Biochemist: This site, on an Imm10 family immunity protein from the Telluria group, mixes greasy and aromatic side chains with acids, bases and exposed backbone. A binder has to cover the nonpolar parts while replacing the hydrogen bonds that polar groups lose when water leaves. Ours is a nanobody, with residues numbered sequentially along each chain.

The target sequence is: MNEELVANKVSFEEDDAMAVFAFCADEGQSAKYLMLQYPLQTDEQDRRLGLDGLYIERDDQTFGCYRGVESIRRIADRIEIDLNAEGKRRLKVGRMVIVPVHWGSVIDQGLTRLAELSDGEYNVQFQ

The starting nanobody is: QVQLQESGGGLVQPGGSLRLSCAASGFNVRLKEMYWVRQAPEKGLEWVSTITPVFGDTYYKESVKGRFTVSRDNAKNTLYLQMNSLKPEDAAQYYCATVIEPYPDEPHSYRGQGTQVTVSS

What kind of evidence do we have?

Structural biologist: Every structure and binding effect here is a computed prediction, and none is measured. Each variant is compared with the baseline, the best design up to that point.

Biochemist: What is the net effect on binding of P53G, in the binder's CDR2?

Structural biologist: A predicted net loss. Neither the starting design nor this variant can be placed reliably on the target, so contacts offer no explanation. Replacing rigid proline with flexible glycine may make the loop harder to hold in shape.

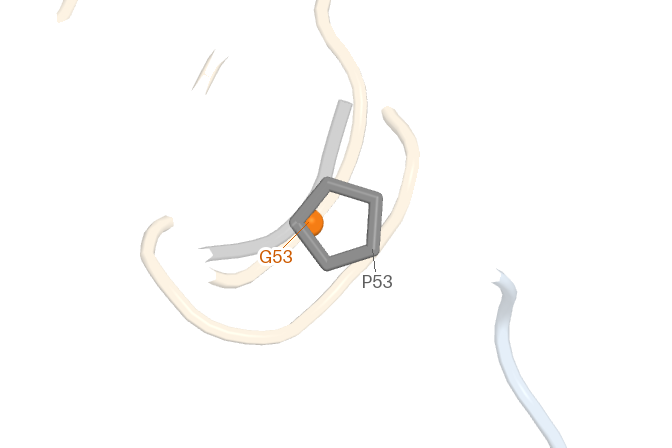
P53G, with the old binder laid onto the new pose, the old side chain gray and the new residue orange; target residues, blue in close-ups, are too distant to be drawn here. In every panel, a dashed line is a polar contact in that particular model; the discussion ignores those that don't recur across predictions.

Biochemist: How would you rate T52P, next door?

Structural biologist: Most likely harmful, according to the prediction. The pose is still uncertain. Proline removes both threonine's hydroxyl and a backbone NH, which could disturb the beginning of CDR2.

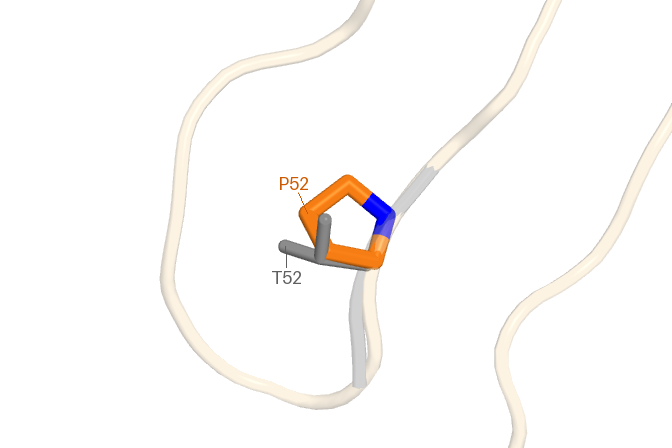
T52P, with the old binder laid onto the new pose and no target residue near enough to draw.

Biochemist: Does V99H, in CDR3, damage binding?

Structural biologist: It doesn't; predicted binding is about the same. A small branched hydrocarbon becomes a polar ring, but without a dependable pose I cannot say what either touches. The baseline keeps valine.

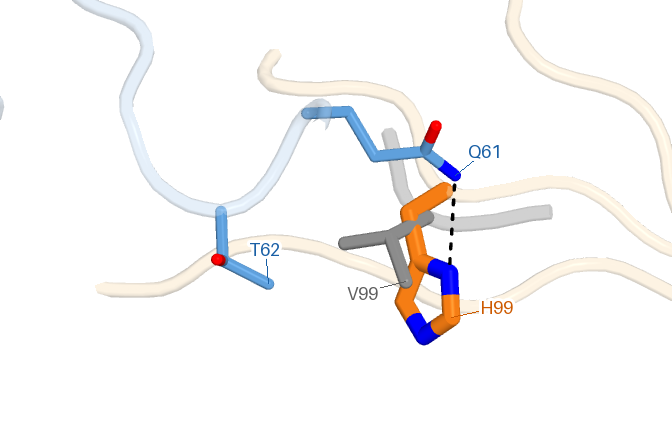
V99H, with target residues Q61 and T62.

Biochemist: How would you characterise P102D, also in CDR3?

Structural biologist: Unfavourable: modelled binding suffers. Aspartate frees the backbone and adds a negative charge. Either might be costly, and the unresolved pose cannot distinguish them.

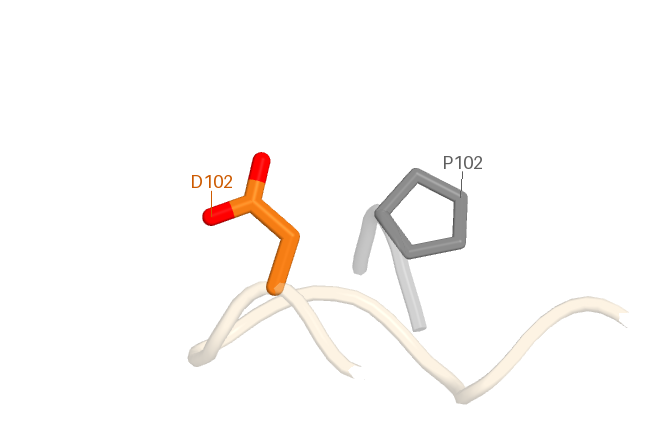
P102D, with the old binder laid onto the new pose and no target residue within drawing range.

Biochemist: What does L31Q, in CDR1, do to the interaction?

Structural biologist: It is predicted to loosen it. Glutamine puts a polar amide where leucine offers hydrocarbon, so this position may prefer a nonpolar surface, although there are no trustworthy contacts to confirm that.

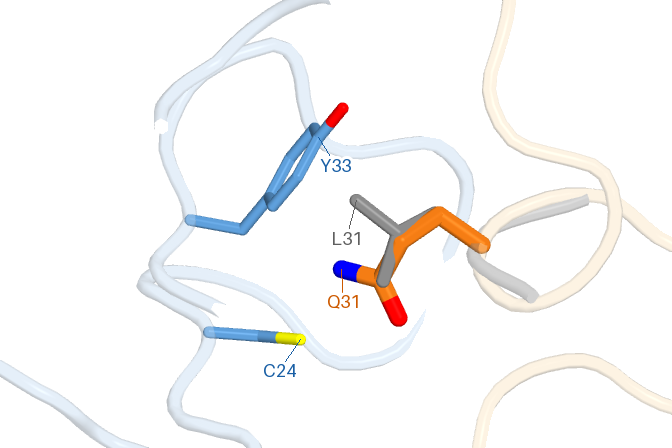
L31Q, with the old binder laid onto the new pose, and target residues C24 and Y33.

Biochemist: Suppose F55R and Y59A go into CDR2 together. What happens to binding?

Structural biologist: Predicted binding decreases. Two aromatic rings disappear, one replaced by a charged chain and the other by a methyl group. The placement remains unclear, and the cost cannot be divided between the substitutions.

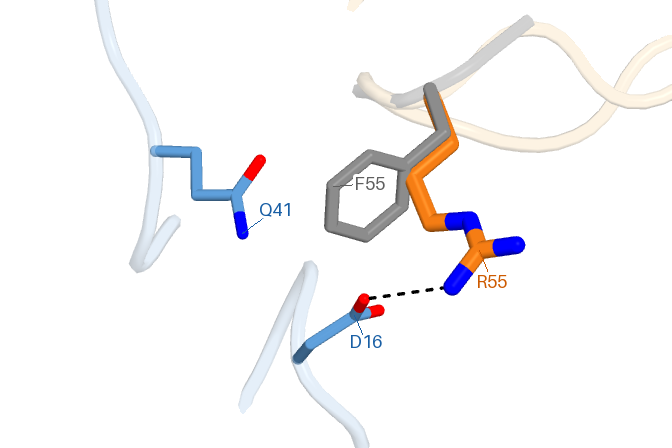
F55R, with the old binder laid onto the new pose, and target residues D16 and Q41.

Biochemist: What is the net effect of F55L alone?

Structural biologist: A net loss in computed binding, again without a reliable pose. Leucine is still hydrophobic, which suggests that phenylalanine's size or flat face matters. The starting design remains the baseline.

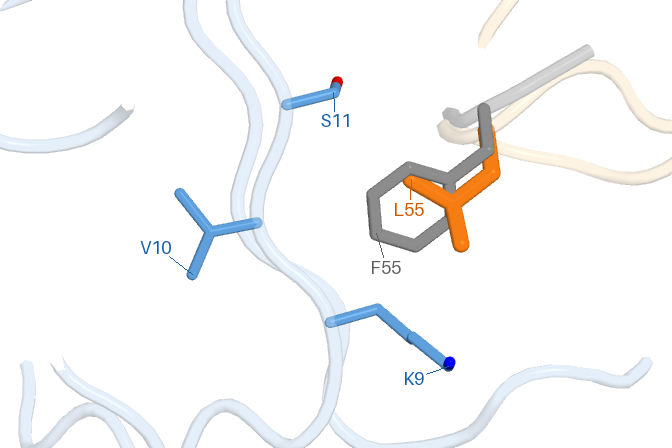
F55L, with the old binder laid onto the new pose, and target residues K9, V10 and S11.

Biochemist: How do you rate L31W in CDR1 combined with D105N in CDR3?

Structural biologist: Most likely beneficial, and by a large predicted margin. The binder now has a well-defined pose. Its W31 lies against target E13 and V20, and its backbone hydrogen-bonds to target Q37. Binder N105 rests on target C65 and R90, with a side-chain hydrogen bond to the backbone of target Y66 and a backbone hydrogen bond to R90.

The broad indole plausibly covers the target's strands better than leucine, while asparagine can donate a hydrogen bond that charged aspartate cannot. Neither substitution can take the credit alone, and both enter the baseline.

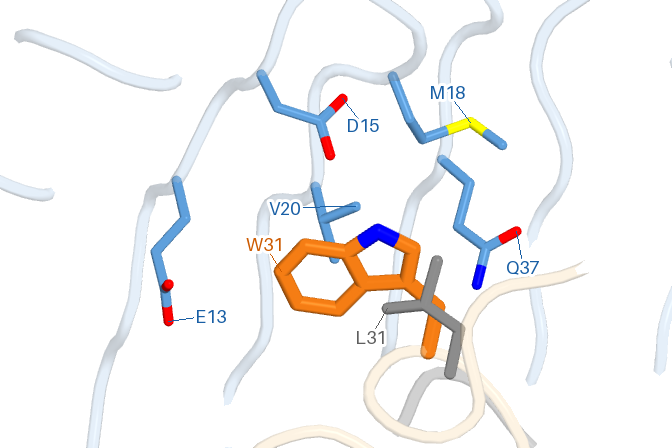
L31W, with target residues E13, D15, M18, V20 and Q37.

Biochemist: Does P104R, in CDR3, damage binding?

Structural biologist: It doesn't; predicted binding improves. Proline sits against target L49, G50 and L51. Arginine keeps the G50 contact and forms a backbone-to-backbone hydrogen bond with L49. Proline has no backbone NH, so part of the benefit may come from changing the main chain.

Elsewhere, binder D57 meets target E27, and binder P107 meets target R90. Binder E33 no longer sits close to the like charge of target D60, though N105 loses its backbone bond to R90. R104 is carried forward.

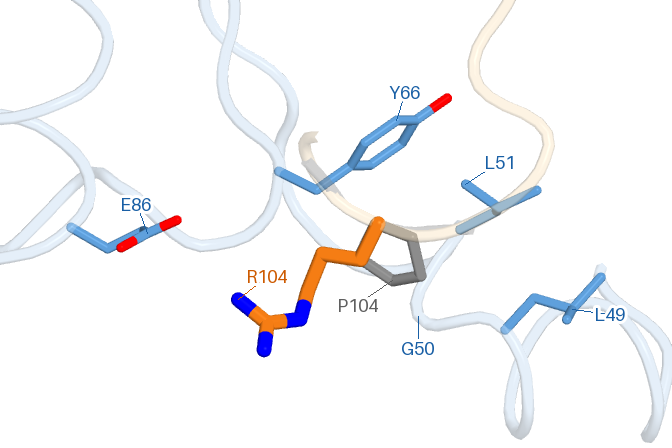
P104R, with target residues L49, G50, L51, Y66 and E86.

Biochemist: How would you characterise E101I, in the same loop?

Structural biologist: Strongly unfavourable: predicted binding suffers badly. Binder E101 lies against target Y66 and forms a salt bridge with target R90. Isoleucine instead touches target Y55 and G64. Binder R104 also loses its contacts with target L49 and G50, while N105 regains its backbone bond to R90.

I infer that the new nonpolar contacts cannot replace a charge pair that may also position the loop. The baseline keeps E101.

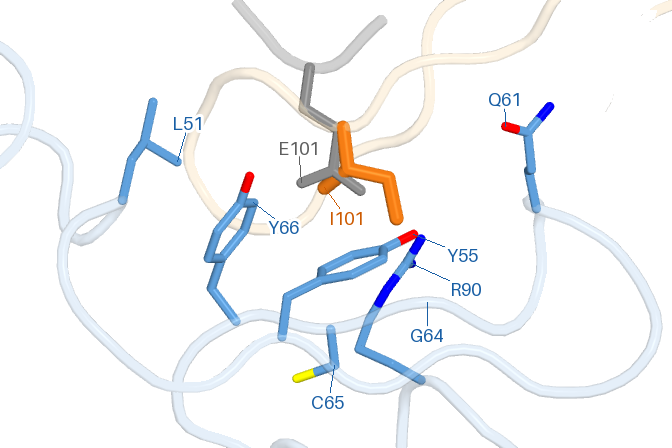
E101I, with target residues L51, Y55, Q61, G64, C65, Y66 and R90.

Biochemist: What does E33K, in CDR1, do to the interaction?

Structural biologist: It tightens it in the prediction. The binder's glutamate lies against target D60 and Q61 and hydrogen-bonds with Q61, which puts an acid beside an acidic loop. Lysine forms a salt bridge with D60 and a hydrogen bond to the backbone of target D59, while its own backbone still bonds to Q61.

Binder Y35 switches its hydrogen bond from Q61 to D60, binder K32 loses its bond to Q61, and a close approach between the like charges of binder D57 and target E27 disappears. Better charge matching is the likely explanation, and K33 joins the baseline.

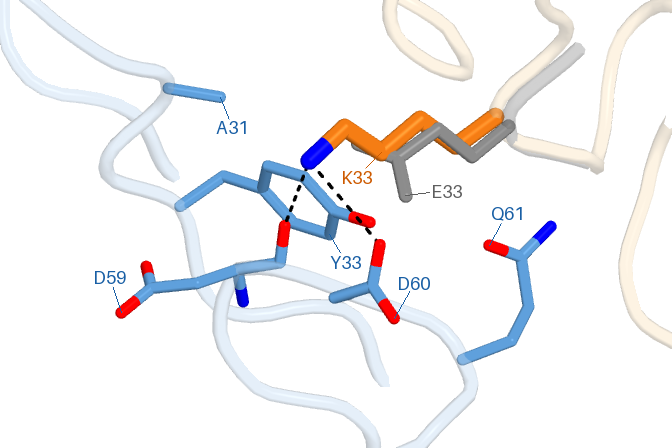
E33K, with target residues A31, Y33, D59, D60 and Q61.

Biochemist: If W31D in CDR1 comes with Y59N in CDR2, what happens to binding?

Structural biologist: It is expected to decrease. D31 retains the backbone bond to target Q37 but gives up tryptophan's packing on target E13 and V20. Binder Y59 spreads across target Q29, S30 and A31, whereas asparagine only grazes Q29.

Hydrogen bonds gained from binder Y35 and V99 to target Q61, and from N105 to target R90, do not make up the difference. Lost aromatic coverage is a plausible cause, though either substitution could dominate. Neither is kept.

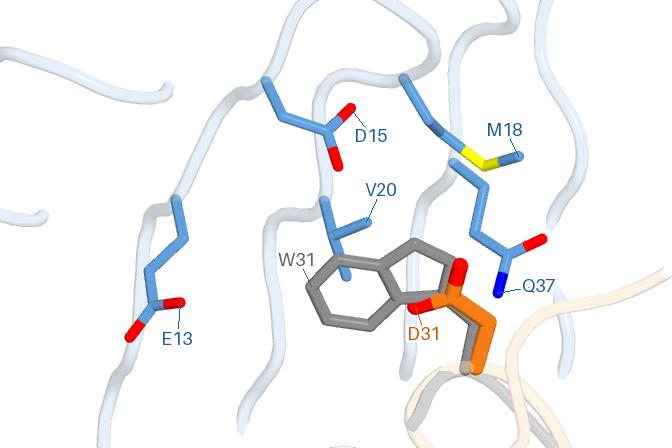
W31D, with target residues E13, D15, M18, V20 and Q37.

Biochemist: What is the net effect of Y59F in CDR2 with R104L in CDR3?

Structural biologist: A net loss in modelled binding. F59 covers the same target residues as tyrosine. In the current baseline, binder R104 lies against target G50 and Y66, bonds backbone to backbone with L49, and reaches the backbone of Y66 with a side-chain hydrogen bond. Leucine preserves the packing but loses those bonds, although binder N105 recovers its backbone bond to R90.

That points towards position 104, without excluding a cost from removing the tyrosine hydroxyl. The baseline is unchanged.

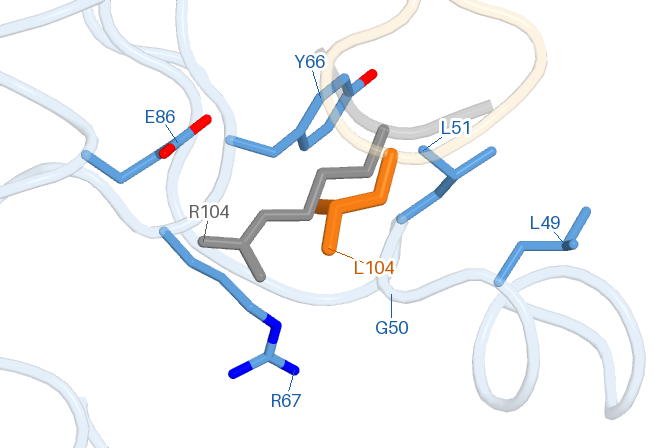
R104L, with target residues L49, G50, L51, Y66, R67 and E86.

Biochemist: How do you rate R104H on its own?

Structural biologist: The prediction makes it harmful, most likely. Histidine merely brushes target E86, losing arginine's contacts with target L49, G50 and Y66. Histidine and leucine both have a backbone NH, so simply removing proline seems insufficient to secure the L49 bond. Arginine's reach and hydrogen-bond donors probably matter too, and it stays.

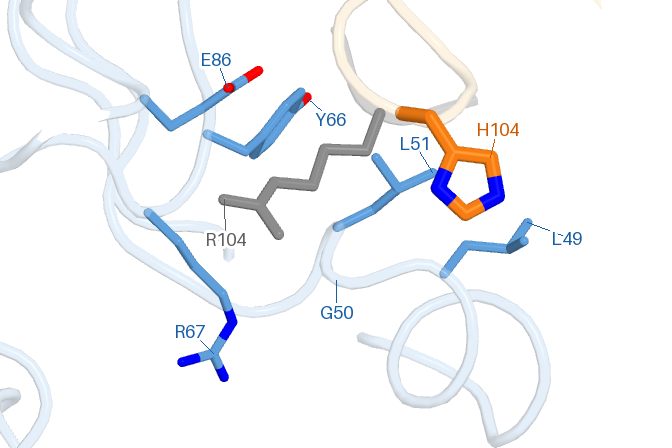
R104H, with target residues L49, G50, L51, Y66, R67 and E86.

Biochemist: Does W31Y, in CDR1, damage binding?

Structural biologist: It doesn't; computed binding holds about steady. Tyrosine keeps the contact with target V20 and the backbone bond to target Q37, and hydrogen-bonds to target E13 where tryptophan packs against it. Either ring appears to suit this partly polar patch. The baseline retains W31.

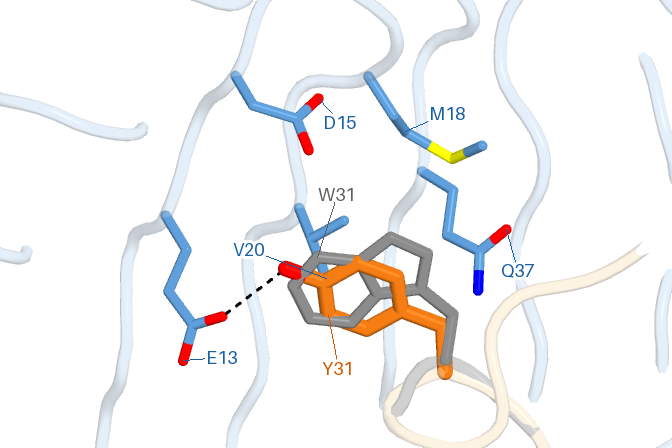
W31Y, with target residues E13, D15, M18, V20 and Q37.

Biochemist: Which design comes out best overall?

Structural biologist: The one carrying L31W, E33K, P104R and D105N. Its predicted binding is far better than that of the start, and its interface is modelled with confidence.

Its sequence is: QVQLQESGGGLVQPGGSLRLSCAASGFNVRWKKMYWVRQAPEKGLEWVSTITPVFGDTYYKESVKGRFTVSRDNAKNTLYLQMNSLKPEDAAQYYCATVIEPYRNEPHSYRGQGTQVTVSS

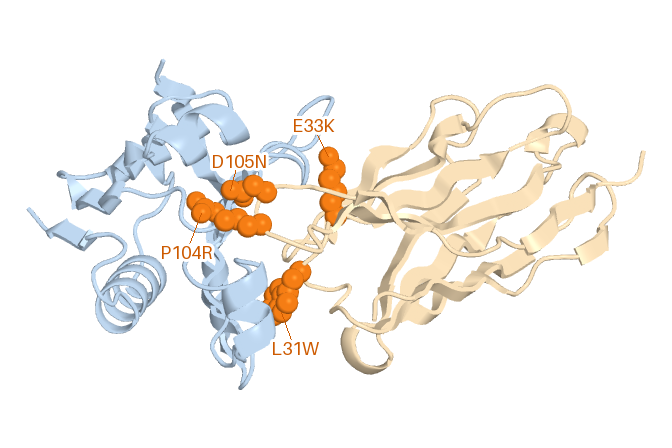
The whole final complex, with the target pale blue, the binder pale orange and the side chains that differ from the start as orange spheres.

Biochemist: What does this target want from a binder?

Structural biologist: The predictions favour broad rings over its strands. That means tryptophan or tyrosine at binder position 31, and phenylalanine at 55, which in the final complex covers target K9 to S11 and A22 to C24. Binder T52 and P53 both rest on target Y33, and binder Y59 covers the target loop from Q29 to A31.

They also favour matched charges: lysine at binder position 33 for target D60, and especially glutamate at 101 for target R90. Binder R30 and D57 form salt bridges with target E13 and K9, respectively, although no variant tests them. In CDR3, arginine at 104 and asparagine at 105 supply hydrogen bonds to the backbone of target Y66, with N105 also bonding to target E86.

The predictions argue against shrinking the aromatic side chains, placing an acid beside target D60, or trading CDR3's charged contacts for hydrocarbon. Proline needs judging by position: the modelled preference is to keep it at binder positions 53 and 102, avoid it at 52, and replace it with arginine at 104.